Engineer: Which surface does this nanobody cover on its target, a helix-turn-helix type 11 domain-containing protein from Oscillospiraceae?

Target sequence: MKAKEKQLLEYLKKHCPGRENAISGKQMKKRFRIHEAELRKLVHNLRVDGAPICSDRTGYFYPANAWEVIATIGHLRRMRDGVEKAIRSLERATGAFRLPGGGEADR

Starting nanobody: QLQLVESGGGLVQAGGSLRLSCTASGSSDYLGWFRQGPGKEREFVASIDTGNGETYYVDSVKGRFTISRDNAKNTLYLQMNSLKSEDTAVYYCAAYVNVGRGTETHWGKGTRVTVSS

Modelled complex:
């Protein structure tokens, strides 16, 4: 586990137990002097490593109960579903563009 | 007020089936089932998102248990198939409610399920 990941995890465990004590993404970025992309990568890596980092519109927190984890799983599933819809739309759009050798028909 | 009343518990042989019901008056963000086996901590079993119907199950019951909801009757169900002795527990209906920044969990009184070999 990288040093910044450890610092973020320990901060959430100590100061952000439960949804009521969530820290906003803006406050997290300021505290750790990181940008949005790095924050998302740190949280992703922690989750993949088994840390149950929870999040919703209130920000980031360490869970106090199973419901908070379940709600975070639901949030992540909805994000996955949104990405899947975008992928399907792009797959359909590939039919509008011809490969070299077929492009004469578009004139 | 949110009120949760379970029913449907009983004695059943291993491999059998049982259906639990919970009448859930009031609003919640999630409804679900937890269980507490002899000498064990209360553990999550299954949940349903009351907004979109999305379900989640603990791995040990996937494929055997089905959570469902009849919105017209405000009734939550747990269909338990292929029951095993390790499913023996008091089953609690639960509701999860967001209140401002905080949350509340509301519990029923429980219904006993005993699975005999």
């Amino acid at each position: 586990m990288k040093a910044k990941e450890k610092q973020l995890l320990e901060y959430l465990k100590k100061h952000c137990p439960g949804r009521e004590n969530a820290i906003s993404g803006k406050q997290m970025k300021k505290r750790f002097r990181i940008h949005e992309a790095e924050l998302r990568k740190l949280v992703h890596n922690l989750r993949v490593d088994g840390a149950p980092i929870c999040s919703d519109r209130t920000g980031y927190f360490y869970p106090a109960n199973a419901w908070e984890v379940i709600a975070t799983i639901g949030h992540l599933r909805r994000m996955r579903d949104g990405v899947e819809k975008a992928i399907r739309s792009l797959e359909r759009a590939t039919g509008a563009f011809r490969l070299p050798g077929g492009g004469e028909a578009d004139r | 007020q949110l009120q949760l009343v379970e029913s449907g518990g009983g004695l059943v042989q291993a491999g059998g089936s049982l259906r639990l019901s919970c009448t859930a008056s009031g609003s919640s963000d999630y409804l679900g089932w937890f269980r507490q086996g002899p000498g064990k901590e209360r553990e999550f079993v299954a949940s349903i998102d009351t907004g979109n119907g999305e379900t989640y199950y603990v791995d040990s019951v996937k494929g055997r248990f089905t959570i469902s909801r009849d919105n017209a009757k405000n009734t939550l169900y747990l269909q338990m198939n292929s029951l095993k002795s390790e499913d023996t527990a008091v089953y609690y209906c639960a509701a999860y409610v967001n209140v401002g920044r905080g949350t509340e969990t509301h519990w029923g009184k429980g219904t006993r399920v005993t699975v005999s070999s």

Analyst: It lies along a target helix that presents A66, W67, I70, A71 and I73, followed by the charged R77 and R78, and it reaches R19 in a loop. Numbering runs sequentially along each chain, without an antibody scheme. However plausible, the structures and binding effects here are computed rather than measured.

Engineer: With the starting nanobody as the parent sequence, predict the consequence of R101E for target engagement.

Analyst: Probably no real change. Binder R101, in CDR3, makes a backbone hydrogen bond with target R19, whereas glutamate only grazes target E20. Binder E54 also ends up near the like-charged target D81. Neither change appears to cost much, and the parent sequence stays.

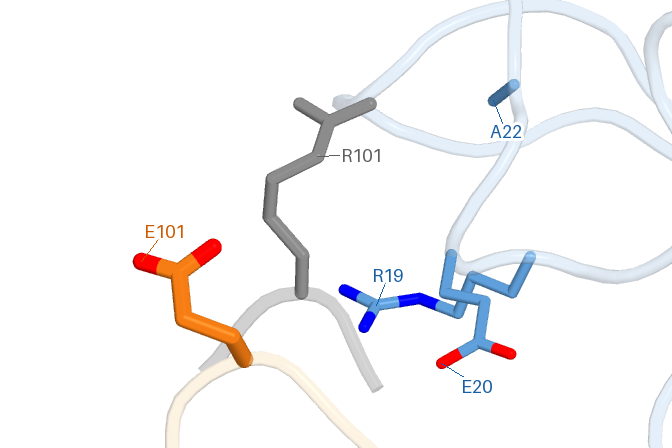
R101E beside target R19, E20 and A22, with the old side chain gray, the new one orange and target residues blue. Dashes in these pictures mark polar contacts in a single prediction; the text goes by what most predictions agree on, which may be fewer bonds.

Engineer: Would Y30K likely compromise the binder's hold?

Analyst: Unlikely; the hold probably stays about the same. In CDR1, binder Y30 rests against target W67, I70 and A71. Lysine keeps only W67, and binder T55 loses its backbone hydrogen bond with target R77. Lysine's long hydrocarbon stem may stand in for part of the ring. The swap is not kept.

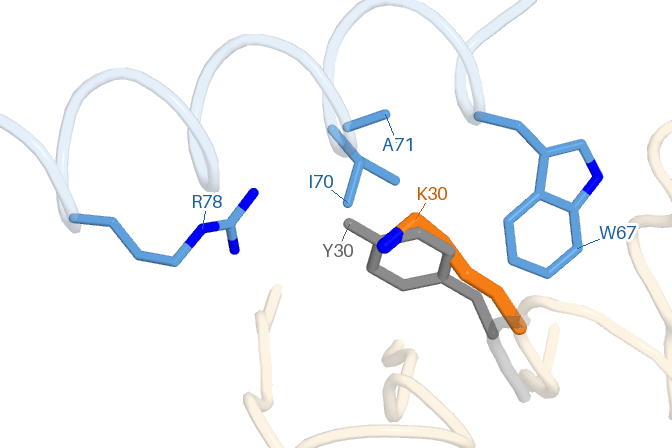
Y30K with target W67, I70, A71 and R78.

Engineer: Determine whether binding rises after A94Y.

Analyst: No, predicted binding falls sharply. Binder A94, at the base of CDR3, sets its methyl group against target W67. With tyrosine there, no reliable bound arrangement emerges, probably because the ring takes up room the tryptophan needs. Alanine stays.

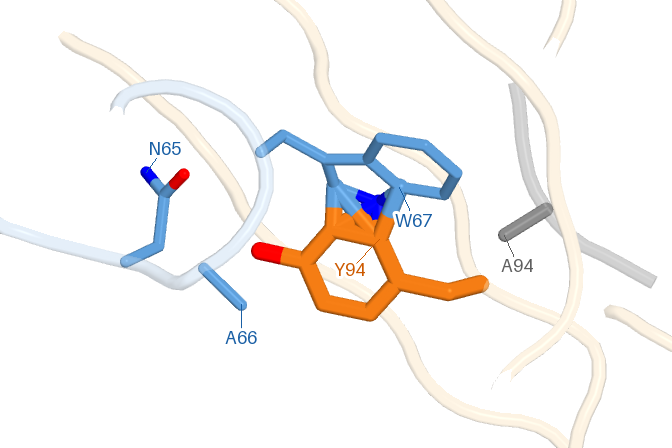
A94Y with target N65, A66 and W67.

Engineer: Suppose D49R is introduced. What happens to binding?

Analyst: It likely improves. Binder D49, in CDR2, only brushes target R78, and arginine puts a like charge near it, which would ordinarily be unfavorable. However, binder E54 now packs against R78, and binder Y56 against target R77. These gains may outweigh both the repulsion and the lost contacts of binder Y30 with target I70 and binder T55 with target R77. This design becomes the parent sequence.

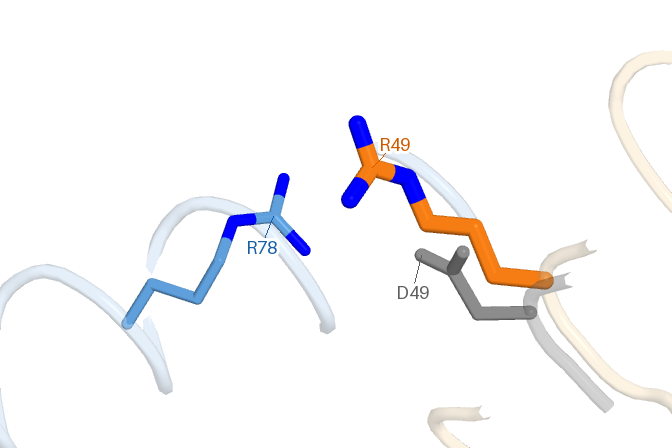
D49R with target R78.

Engineer: If we swap in G51A, does the binder hold on any differently?

Analyst: Not really; the predicted hold is much as before. Neither residue at this CDR2 position makes lasting contact with the target. Binder Y30 regains target I70, and binder G100 adds a backbone hydrogen bond with target R19, but without a clear benefit. Glycine stays.

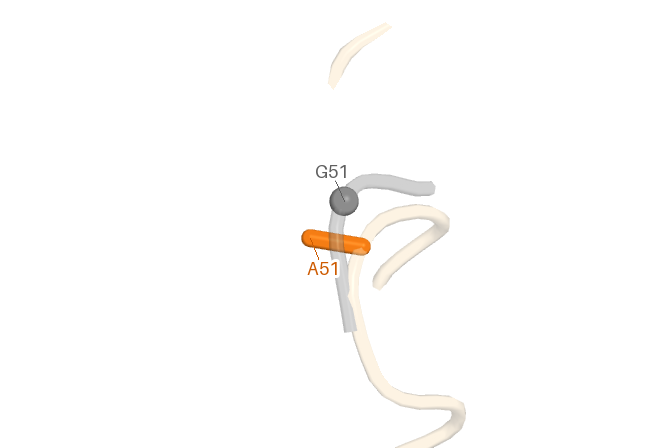
G51A, with no target residue near enough to be drawn.

Engineer: What does S47Y do to target engagement?

Analyst: It probably weakens it greatly. Binder S47, on the strand leading into CDR2, lies just within reach of target W67 and I70. The tyrosine design cannot be placed on the target with confidence, which suggests that light contact here does not mean spare room for a ring. The swap is dropped.

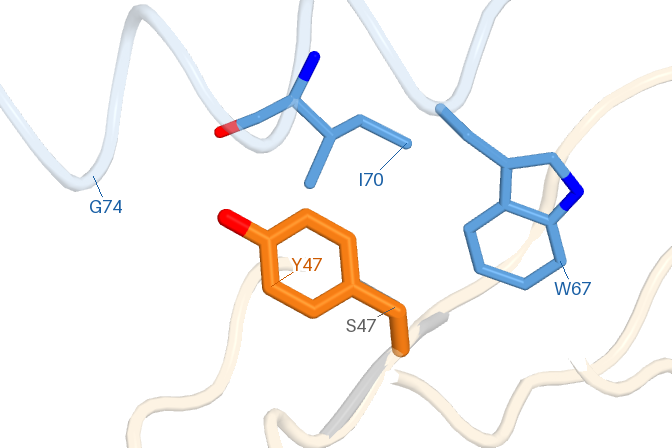
S47Y laid onto the parent's pose, with target W67, I70 and G74.

Engineer: Is T103S likely to compromise the hold?

Analyst: Unlikely; the hold probably tightens. Binder T103, in CDR3, skims target R19, N65 and E68, while serine has no steady partner. Binder G100 gains a backbone hydrogen bond with R19. Removing the methyl group may let the loop settle, though that bond also appears with G51A to no advantage, so the contacts are an incomplete explanation. T103S joins D49R in the parent sequence.

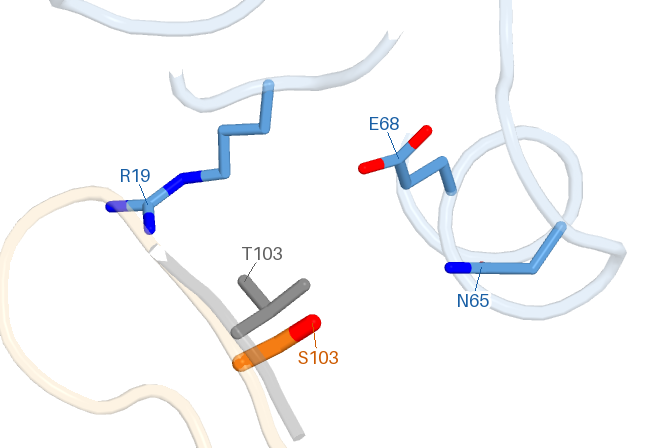
T103S with target R19, N65 and E68.

Engineer: Does binding rise after S47E?

Analyst: No, it is predicted to fall steeply. Serine's light touch on target W67 and I70 gives way to a complex with no dependable pose. Glutamate would bring a charge against hydrophobic side chains, but since tyrosine fares badly too, size may be the shared problem. Serine stays.

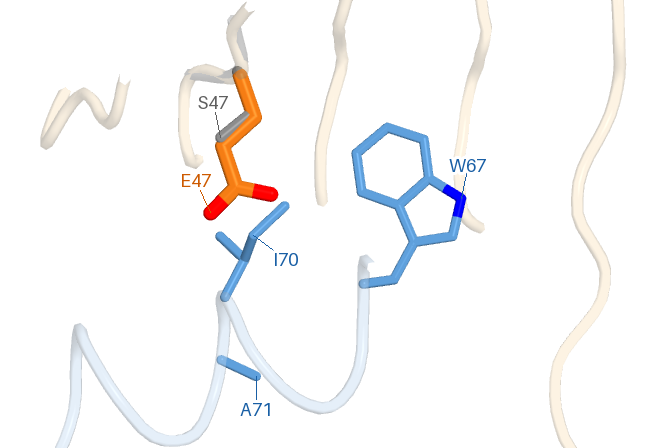
S47E laid onto the parent's pose, with target W67, I70 and A71.

Engineer: Suppose the binder carries R49L. What becomes of its binding?

Analyst: It probably weakens. Leucine removes the like charge beside target R78 but hardly reaches that residue. Binder E54 stops packing against R78, and binder G100 loses its bond with target R19. Relieving the repulsion apparently does not repay those losses, so arginine stays.

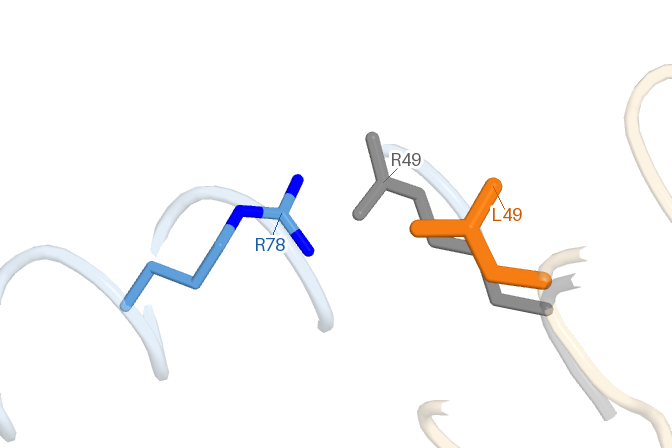
R49L with target R78.

Engineer: With Y30W swapped in, does the binder hold on differently?

Analyst: Yes, it is expected to lose much of its hold. Both rings lie against target W67, I70 and A71, so the differences show up elsewhere. Binder E54 loses packing with target R78, binder T105 loses packing with W67, and binder R101 loses its backbone bond with target R19. The larger ring may nudge the whole interface out of register. Tyrosine stays.

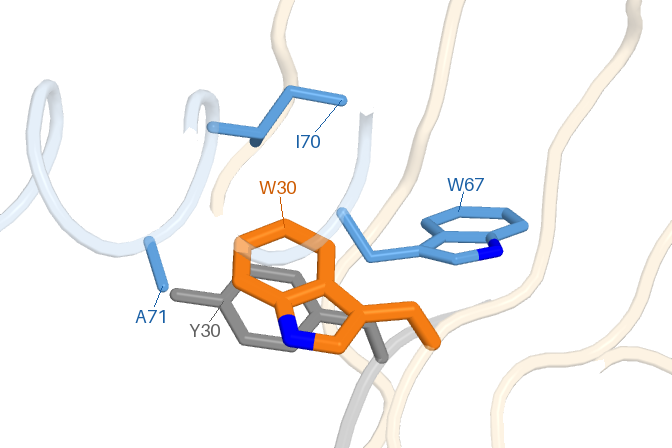
Y30W with target W67, I70 and A71.

Engineer: Predict how Y56D affects engagement.

Analyst: Probably far weaker engagement. Binder Y56, just past the CDR2 loop, spreads across target I70, I73 and R77. With aspartate, the binder finds no convincing position. A short, charged side chain presumably cannot cover two isoleucines and an arginine as a broad ring does, even with a charge opposite to the arginine's. The parent sequence is unchanged.

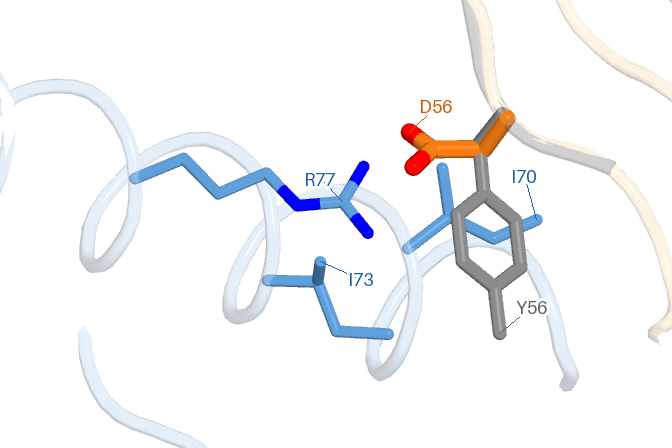
Y56D laid onto the parent's pose, with target I70, I73 and R77.

Engineer: Would Y30D compromise the hold?

Analyst: Yes, likely severely. Tyrosine covers target W67, I70 and A71, whereas the aspartate design has no trustworthy pose. Lysine is tolerated here in the starting sequence, so carrying a charge is probably not the whole problem. Aspartate is negative and lacks a long stem to lay against the tryptophan. The swap is set aside.

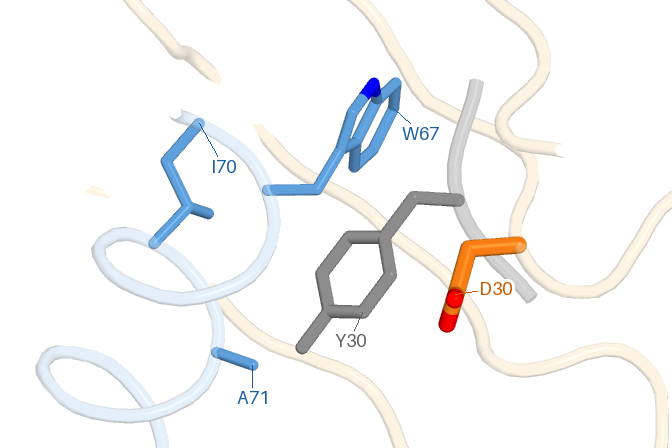
Y30D with target W67, I70 and A71.

Engineer: Determine whether R49W raises binding.

Analyst: No, modelled binding falls. Tryptophan replaces the like-charge pairing with packing against target R78, and binder K62 no longer sits near the like-charged target R77. Both sound helpful, but binder E54 loses its own packing against R78, which may matter more. The parent sequence keeps arginine.

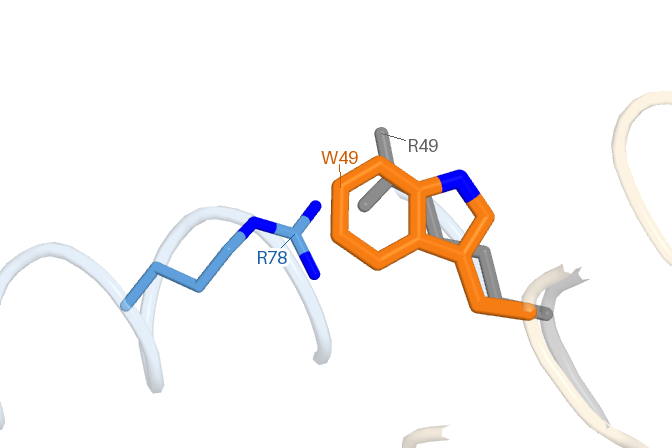
R49W with target R78.

Engineer: Suppose R49F goes in. What happens?

Analyst: Binding probably weakens. Phenylalanine also leans on target R78, and at target R77 binder E54 gains a salt bridge while binder K62 is no longer close. Yet E54 again stops packing against R78. Among these residues at binder position 49, only arginine supports that contact, perhaps by holding the oppositely charged glutamate in place. It stays.

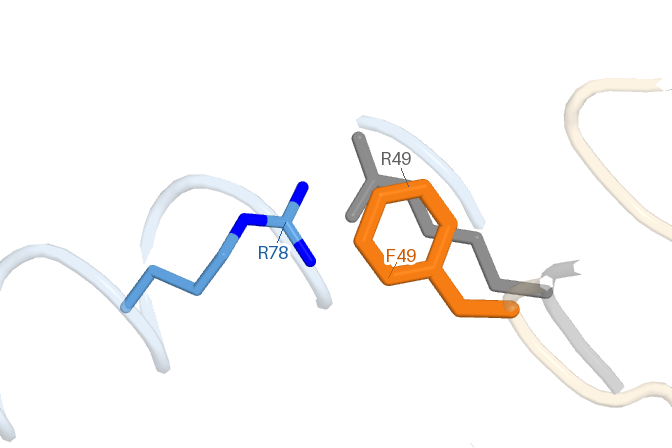
R49F with target R78.

Engineer: If we swap in N98I, is the hold any different?

Analyst: Yes, it is predicted to hold on better. At this CDR3 position, asparagine and isoleucine alike make only glancing contact with target R19. The gain appears at binder R101, which forms a backbone-to-backbone hydrogen bond with target E20. Isoleucine branches close to the backbone and may favor a loop shape that allows this bond. N98I is carried into the parent sequence.

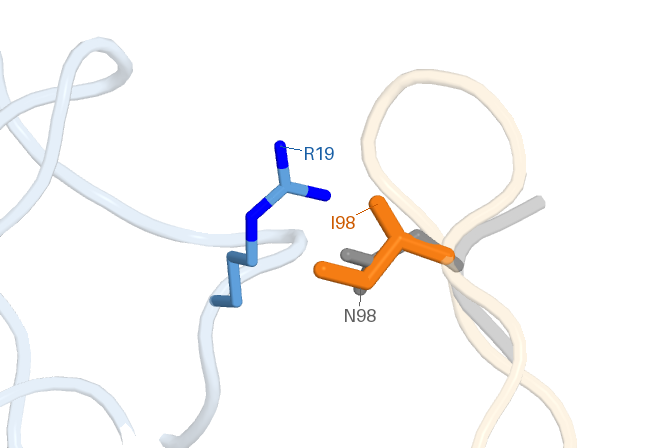
N98I with target R19.

Engineer: What consequence does G32L have for engagement?

Analyst: It probably becomes much weaker. Binder G32, on the strand following CDR1, only just meets target W67, and leucine leaves the binder without a credible placement. Glycine's lack of a side chain likely makes space for the tryptophan, so it remains.

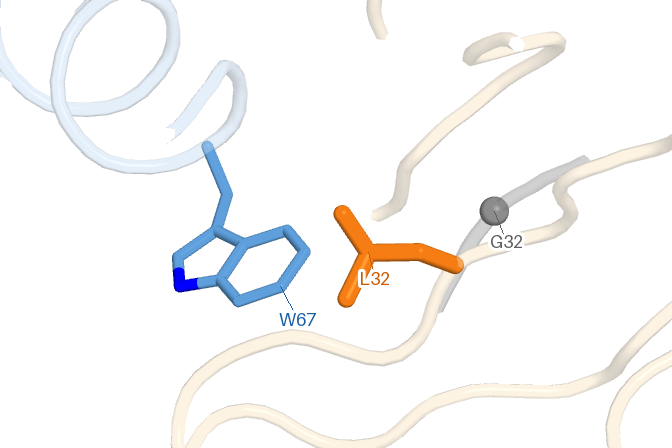
G32L with target W67.

Engineer: Would A94I be likely to compromise the hold?

Analyst: Yes, probably. Isoleucine touches target W67 as alanine does, and binder S47 now packs there too. But binder T105 loses its hydrogen bond to W67, binder F34 leaves target A66, and binder Y56 leaves target R77. Together with A94Y, this suggests that added bulk disturbs how the helix seats. The swap is not kept.

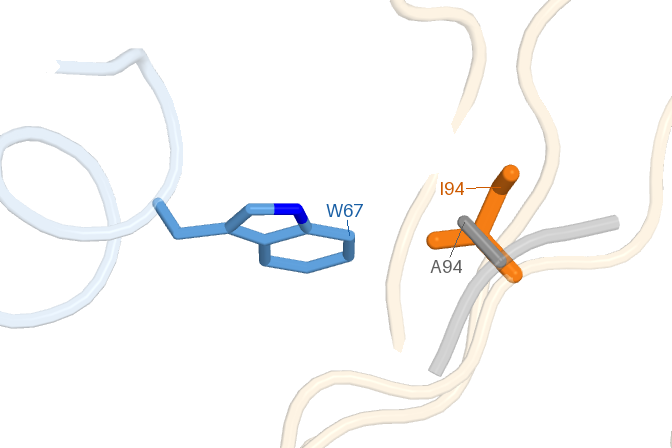
A94I with target W67.

Engineer: Does binding rise after Y96I?

Analyst: No, computed binding falls a long way. Binder Y96, in CDR3, lies against target W67. Isoleucine touches W67 and target A71, but the pose shifts. Binder Y30 trades W67 and A71 for target I70 and G74, and binder F34 loses target A66. A new salt bridge from binder D29 to target R78 does not compensate. The flat ring probably helps set the binder's orientation, and it stays.

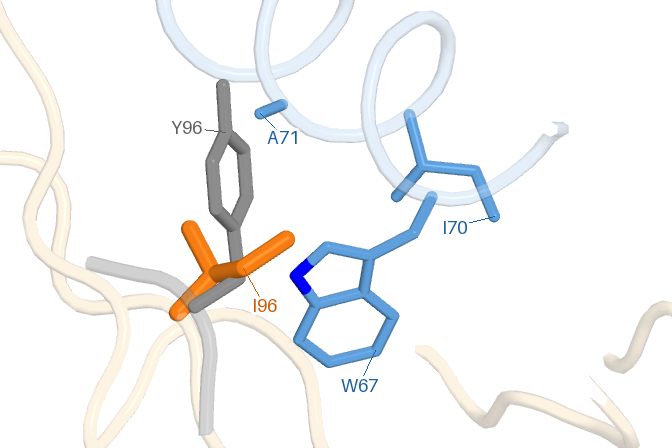
Y96I with target W67, I70 and A71, the parent binder laid onto the new pose.

Engineer: Which design ranks highest overall?

Analyst: The one carrying D49R, T103S and N98I. It is predicted to bind far better than the start, with moderate confidence in its modelled interface.

Its sequence is: QLQLVESGGGLVQAGGSLRLSCTASGSSDYLGWFRQGPGKEREFVASIRTGNGETYYVDSVKGRFTISRDNAKNTLYLQMNSLKSEDTAVYYCAAYVIVGRGSETHWGKGTRVTVSS

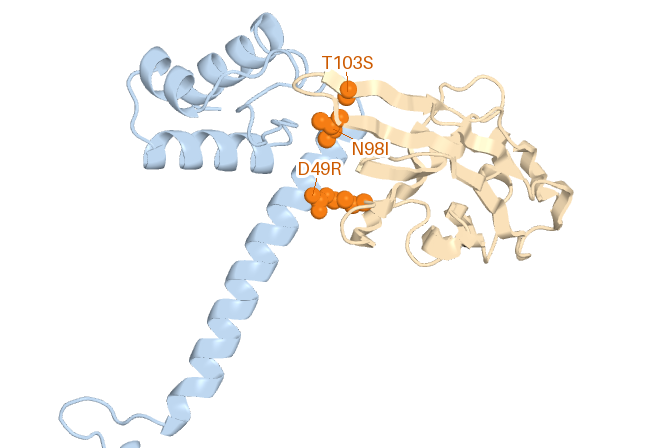
The whole final complex, with the target pale blue, the binder pale orange and the side chains that differ from the start as orange spheres.

Engineer: So what does this target want from a binder?

Analyst: The predictions favor a close fit around target W67, built from binder aromatics Y30, F34 and Y96, a hydrogen bond from T105, and small residues at 32, 47 and 94. Further along the helix, binder F44 and Y56 cover target I70, with Y56 extending to target I73 and R77. Beside target R78, they favor arginine at binder position 49, with binder E54 supplying packing and a salt bridge. In CDR3 they favor I98 and S103, which seem to act indirectly, while binder G100 and R101 hydrogen-bond to the target loop around R19 and E20.

They disfavor bulk at binder positions 32, 47 and 94, aspartate at 30 or 56, tryptophan at 30, isoleucine at 96, and hydrophobic replacements for R49.